Interviewer: Our target is a putative thiamine-phosphate kinase from Anaeroglobus geminatus, possibly just one domain: MVITVAAFGEVEAGKAVRRSGAQAGDIVAVSHTLGDSGAGLDVFLHGADGFSRLKKAHALPEPQIELGRLLVKHRCHSLNDISDGLASESNEIAKASRVDLILQKERIPLSDELRHWAKLAGKDPYAYALTGGEDYELVFTLRPDDFAALQRDCDYVTPIGTVETGKGTVWLETDGVHNVLPPVGWTHFSEEA

The starting design is a 63-residue minibinder: MTEAELWYYLNYAKKMKGSAEEKIAFLAALLEEIEKAPDSEDVREVRRQATNLFFDALDKRRQ

Backbone model:
Amino acid sequence: MVITVAAFGEVEAGKAVRRSGAQAGDIVAVSHTLGDSGAGLDVFLHGADGFSRLKKAHALPEPQIELGRLLVKHRCHSLNDISDGLASESNEIAKASRVDLILQKERIPLSDELRHWAKLAGKDPYAYALTGGEDYELVFTLRPDDFAALQRDCDYVTPIGTVETGKGTVWLETDGVHNVLPPVGWTHFSEEA
Amino acid sequence: MTEAELWYYLNYAKKMKGSAEEKIAFLAALLEEIEKAPDSEDVREVRRQATNLFFDALDKRRQ
């Protein structure tokens, strides 16, 4: 469901937030937690008891319409709905804006239930956030001082990285090491130099 | 702003004793100045460190 695009598309001409507006120096941020819907699907498929947050995230996703309006107020430069995972949507922003994004893996917000399920399943919890589908959270970019102001209005946004001059590559940083984050196909072993 | 000046202000931010809000404002301004500098290995490292300090200050404000 693409409710955020409809809300922005109906505002004023020239004021719609685009995927192509990210600028070098911006903060990259996301809403709430990522990966809960993809993990929720796995919980359903395994027939596991519990994990009600993950199951609800998969069955009853809630689009971030109000955050979309706040982002216009706070001069958001670029925005994408996270429907195919953070890796896919970040790469769309980077390519459309012709910039690089540097995402810090450990800052990606994961729920406690996601971390718990991943441990039980023997999976990397970040795989759900990066490649899992149907989160319907937002990834967006804006200036550092605008992010600082946004976060005063809204306590569920997390800064996860920065926008840099570049040609459309997304990088995932772990412990100071950068690896290309492709739009699909990320695995824990993709982090090797 | 020169690379030496950027390093100076990064080091100043590391030792800064003020409130989280003061540190956030200082680091946001420093990040803007870093973006004006010509690309170099030093500028990229200053940006990385300033970014991490900025994120840490934002985390402290939320506590």

How does it sit?

Designer: Its second and third helices lie across the target's strands and a neighboring helix. The binder's Leu31, Phe54, Phe55 and Leu58 cover a patch including the target's Ile27, Pro144, Phe147 and Pro159, with salt bridges around it. All structures and binding effects here come from a prediction model, not from laboratory measurement.

Interviewer: What does Glu35Ile+Phe55Leu do?

Designer: Predicted binding is much weaker, with no reliable placement. Glu35 originally rests against the target's Ala24 and Gly25, while Phe55 spans its Ile27, Gln104, Arg107, Pro159 and Gly161. Leucine may be too small for that surface, though either edit could be responsible.

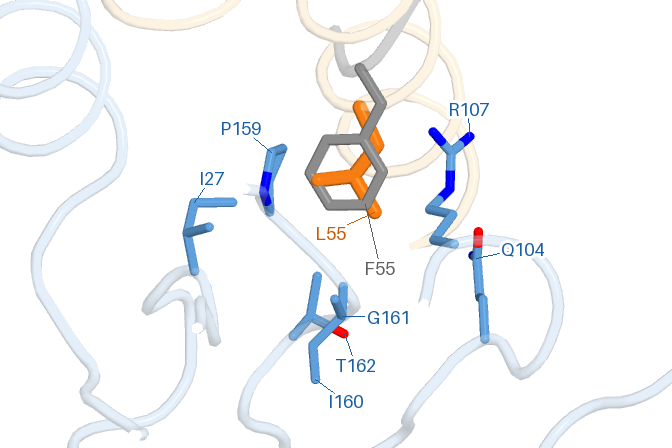
Phe55Leu near target Ile27, Arg107 and Pro159, with the old side chain gray, the new one orange and target residues blue. Here and below, any dashes link polar atoms that lie close in one sampled model; the text counts only contacts that most of the models share.

Interviewer: And Thr51Ala+Asp59Glu+Arg61Leu+Arg62Phe?

Designer: This mutant is far less likely to bind, by the model, which cannot settle its position. Leucine and phenylalanine lack the arginine groups that hydrogen-bond to the target's Gln151 and the backbone of Ala148 and Asp155. The residues meeting target Thr162 and Arg107 change too.

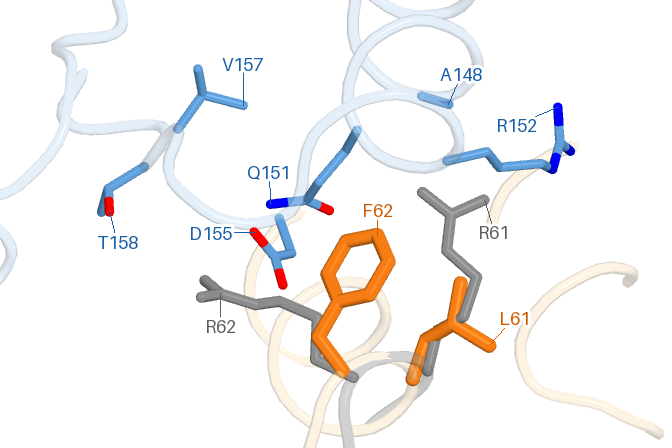
Arg62Phe and Arg61Leu, overlaid on the earlier pose, near target Ala148, Gln151 and Asp155.

Interviewer: How about Glu21Asp+Glu35Ala?

Designer: It is expected to be a stronger binder and becomes the reference. Asp21 keeps the salt bridge to target Arg152, while Ala35 only grazes Ala24 and Gly25. The binder's Arg61 trades its Gln151 hydrogen bond for contact with Arg152. Removing a charge beside that target backbone may help, but neither edit is isolated.

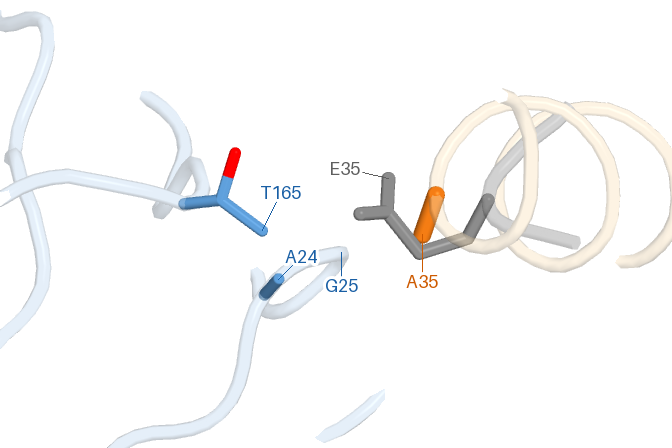
Glu35Ala beside target Ala24 and Gly25.

Interviewer: What happens with Arg48Met+Asp59Arg?

Designer: Predicted binding is far weaker, and the placement is uncertain. Arg48 only brushes target Glu173, but Asp59 pairs with target Arg107, so reversing its charge probably turns attraction into repulsion.

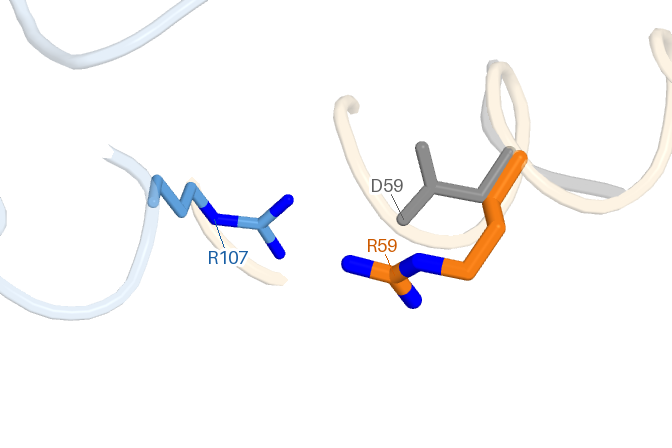
Asp59Arg, overlaid on the earlier pose, near target Arg107.

Interviewer: And Glu32Met+Asp56Glu?

Designer: Predicted binding is essentially unchanged, so the reference stays. Position 32 gives up a salt bridge to target Arg143 and an unfavorable approach to Asp145, instead lying against Arg143 and Pro144. Glu56 loses the Arg107 bridge. A gain and a loss may cancel.

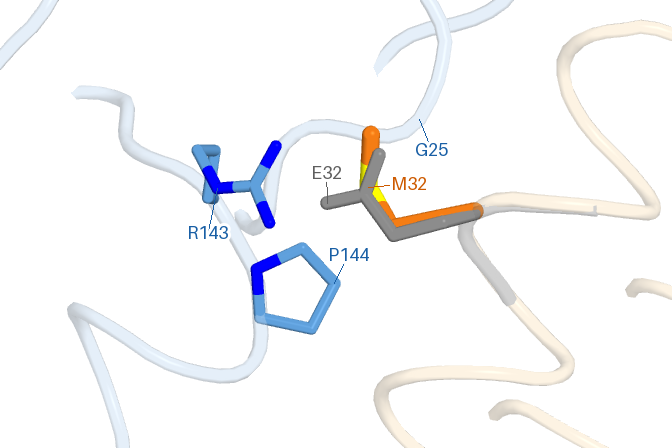
Glu32Met beside target Arg143 and Pro144.

Interviewer: What about Thr51His+Phe55Met+Leu58Tyr+Arg61Ile?

Designer: By the model, it is much less likely to bind, and no dependable pose emerges. Phe55 loses its ring, and bulkier tyrosine replaces the leucine fitted against target Phe147 and Ala148. The Thr51 and Arg61 contacts are also at stake, so blame is unclear.

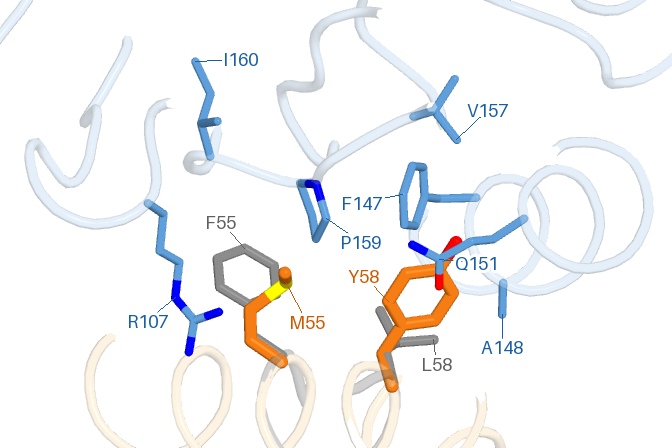
Phe55Met and Leu58Tyr, overlaid on the earlier pose, near target Phe147, Ala148 and Pro159.

Interviewer: How does Ala35Met+Arg61Lys fare?

Designer: It is expected to be a much weaker binder. Met35 adds contact with target Ala24 and Gly25. Lys61 remains near the like-charged Arg152 but loses arginine's packing there and its hydrogen bond to the Ala148 backbone. Positive charge alone seems a poor substitute.

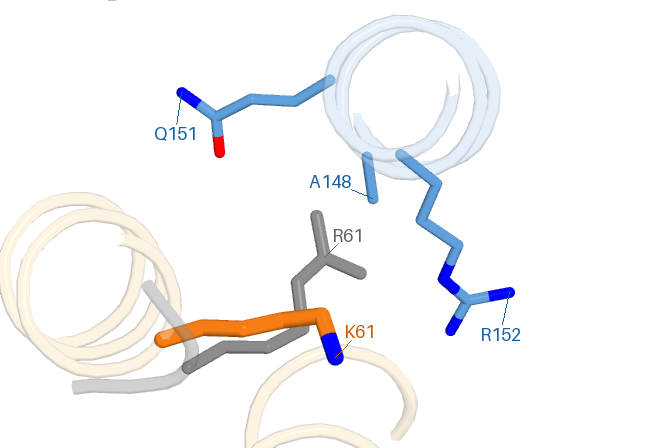
Arg61Lys near target Ala148, Gln151 and Arg152.

Interviewer: And Asp59Asn+Arg62Gly?

Designer: Predicted binding is much weaker. Neutral Asn59 drops the bridge to target Arg107, and Gly62 has no side chain to reach Gln151 or Asp155. The binder shifts, and its Phe55 leaves Gln104, suggesting that these polar contacts help position the helix.

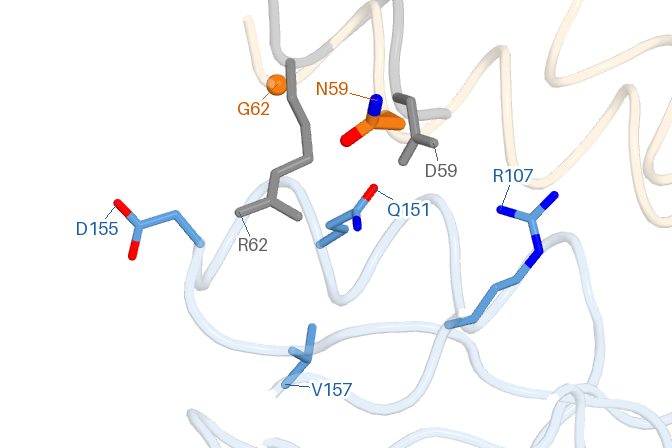
Arg62Gly and Asp59Asn near target Arg107, Gln151 and Asp155.

Interviewer: What comes of Ala35Leu+Asn52Thr?

Designer: This mutant is less likely to bind, by the model. Leu35 fills in against target Ala24 and Gly25, while Thr52 loses the hydrogen bond to Gln104. Again, extra bulk at 35 brings no evident benefit.

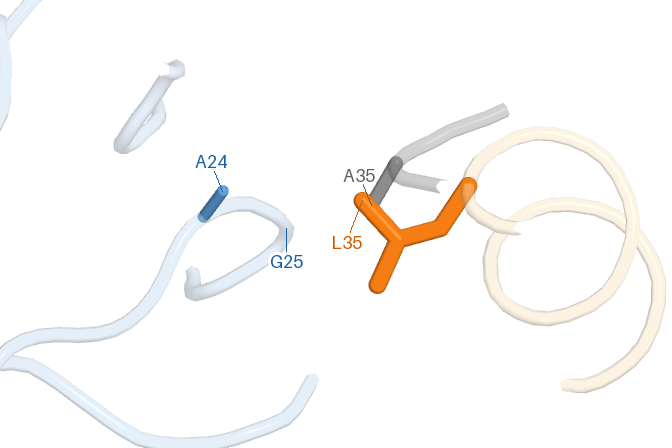
Ala35Leu beside target Ala24 and Gly25.

Interviewer: And Leu31Ala+Phe55Tyr+Asp59Tyr+Arg62Lys?

Designer: Predicted binding is far weaker, without a trustworthy pose. Alanine offers target Pro144 less surface, Tyr59 cannot form the Arg107 salt bridge, and Lys62 changes the donor facing Asp155. Whether position 55 tolerates a hydroxyl remains open.

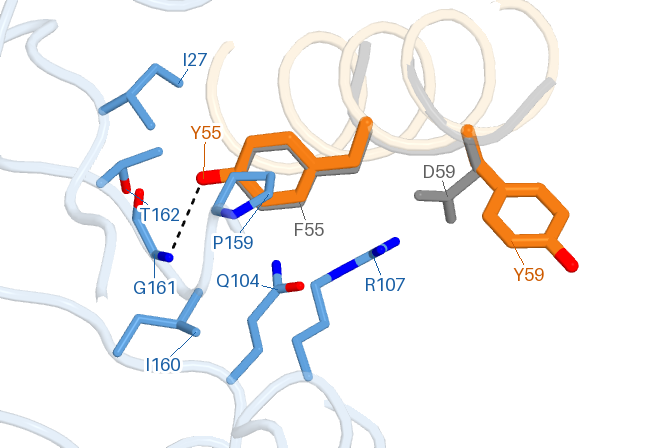
Phe55Tyr and Asp59Tyr near target Ile27, Arg107 and Pro159.

Interviewer: What about Tyr9Lys+Glu32Met?

Designer: It is expected to be a stronger binder, and both edits enter the reference. Position 9 has no lasting target contact either way. Met32 lies against target Pro144, shedding both the Arg143 bridge and the repulsion from Asp145. Unlike the earlier Met32 mutant, this one keeps Asp56, which may explain the difference, though Lys9 could contribute.

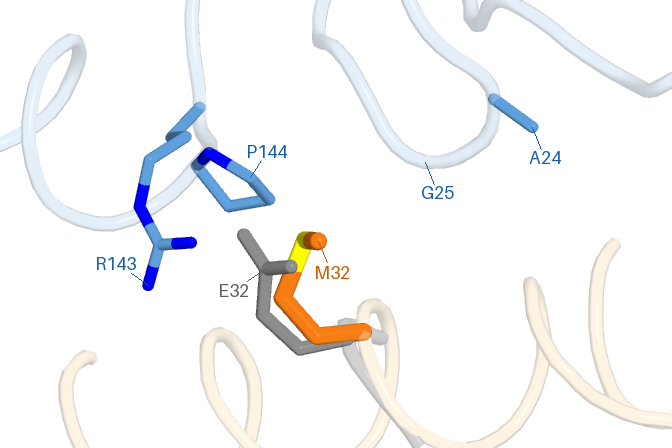
Glu32Met near target Gly25, Arg143 and Pro144.

Interviewer: How about Arg47Val+Thr51Val?

Designer: The model makes it much less likely to bind. Val51 still meets target Thr162, but short, neutral Val47 hardly reaches Glu164. Losing that salt bridge is a plausible cause, and valines also suit helices poorly.

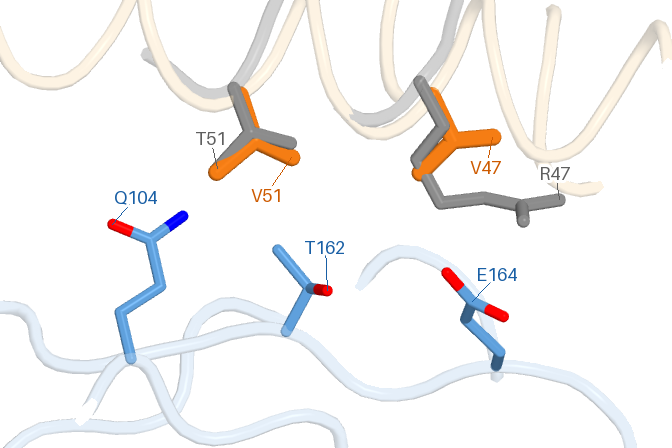
Thr51Val and Arg47Val near target Thr162 and Glu164.

Interviewer: And Arg48Phe+Leu58Gln?

Designer: Predicted binding is much weaker. Phe48 gains contact with target Glu173, while Gln58 keeps Phe147 but exchanges Ala148 for Gln151. The binder's Arg62 also loses its Asp155 hydrogen bond. Despite new contacts elsewhere, a polar amide probably suits this hydrophobic spot badly.

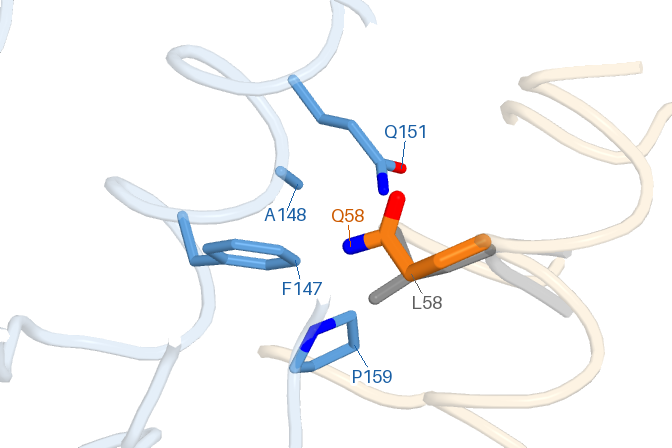
Leu58Gln near target Phe147, Ala148 and Gln151.

Interviewer: What does Arg48His+Phe54Arg+Phe55Asp+Arg61Ile do?

Designer: It is expected to be a far weaker binder, and the model cannot place it reliably. Charges replace the rings covering target Ile27, Pro144 and Pro159, where burying them would probably be costly. Ile61 also cannot donate arginine's hydrogen bond.

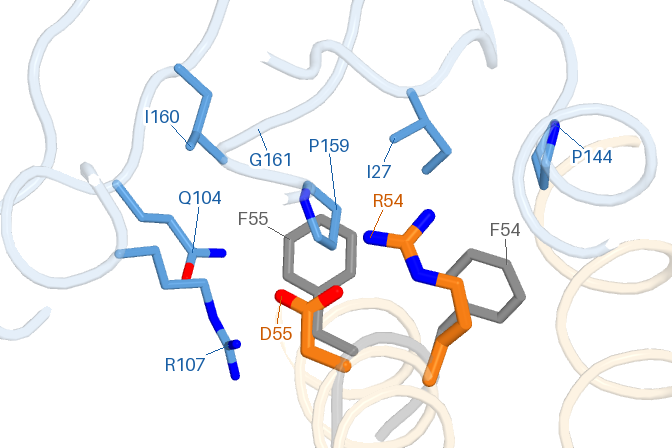
Phe55Asp and Phe54Arg, overlaid on the earlier pose, near target Ile27, Pro144 and Pro159.

Interviewer: And Tyr8Ser+Tyr12Glu+Ala20Ile+Met32Gln?

Designer: Predicted binding is stronger, making this the reference. Gln32 keeps methionine's contact with target Pro144 and adds Arg143, and a neutral polar group may suit that charged rim. The other positions stay clear of the target, so contacts cannot explain any share they have in the gain.

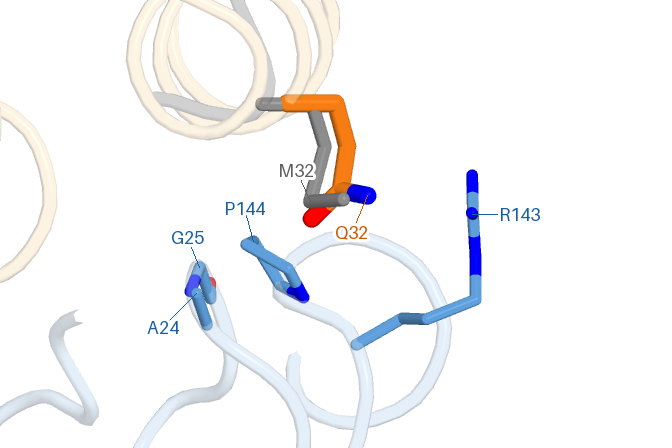
Met32Gln beside target Arg143 and Pro144.

Interviewer: What about Ala28Lys+Phe54Thr+Phe55Arg+Leu58Phe?

Designer: By the model, it is far less likely to bind, with its position unresolved. Lysine may crowd target Pro144 and Asp145, where alanine fits closely. Both original aromatic rings disappear, Arg55 brings positive charge toward target Arg107, and Phe58 needs more room beside Phe147.

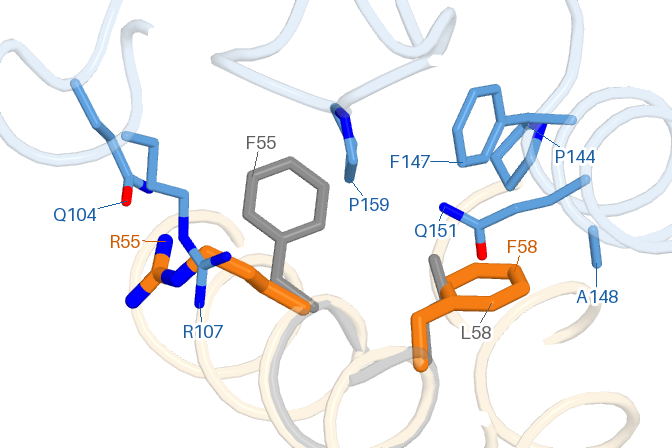
Phe55Arg and Leu58Phe, overlaid on the earlier pose, near target Arg107, Phe147 and Pro159.

Interviewer: And Leu31Gln+Asn52Leu+Asp56Gly+Arg61Leu?

Designer: It is expected to be a weaker binder. Gln31 still meets target Pro144, but the hydrogen bonds to Gln104 and Ala148 go, as does the bridge from position 56 to Arg107. New contacts with target Gln151 and Val157 apparently fail to compensate.

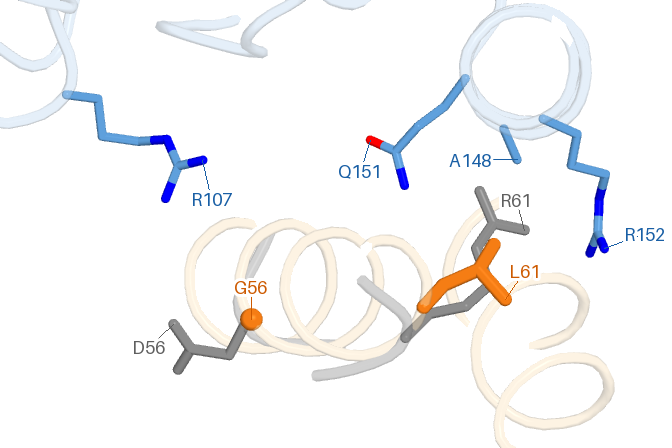
Arg61Leu and Asp56Gly near target Arg107, Ala148 and Arg152.

Interviewer: Which design comes out best overall?

Designer: The one carrying Tyr8Ser+Tyr9Lys+Tyr12Glu+Ala20Ile+Glu21Asp+Glu32Gln+Glu35Ala. Its predicted binding is much stronger than the starting design's, and its interface is confidently modelled. Its sequence is: MTEAELWSKLNEAKKMKGSIDEKIAFLAALLQEIAKAPDSEDVREVRRQATNLFFDALDKRRQ

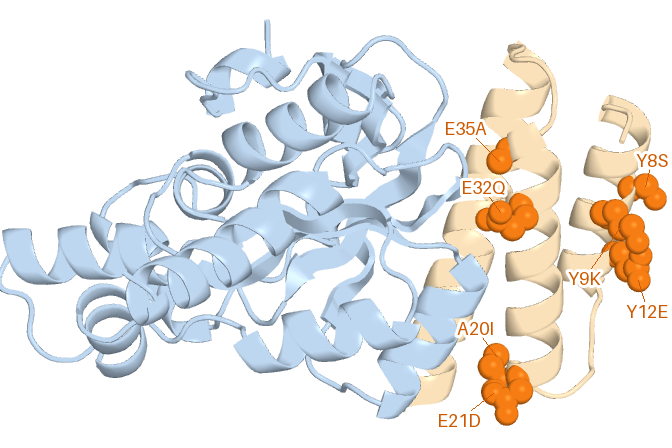
The final complex, target pale blue and binder pale orange, with side chains that differ from the start as orange spheres.

Interviewer: So what does this target want from a binder?

Designer: The predictions favor a hydrophobic center: the binder's Phe54 and Phe55 over target Ile27, Pro144 and Pro159, Leu58 against Phe147 and Ala148, and Ala28 and Leu31 beside Pro144. Around it, they favor aspartates at 56 and 59 for target Arg107, an acid at 21 for Arg152, and Arg47 for Glu164. Thr51 meets target Thr162, Asn52 hydrogen-bonds to Gln104, and arginines at 61 and 62 reach the target's backbone. At the rim, they lean toward a neutral side chain at 32 and a small one at 35.

They disfavor charged or polar replacements in the center, positive charge facing Arg107, and removal of the third helix's polar contacts. Because the edits come in combinations, these patterns are firmer than any verdict on a single residue.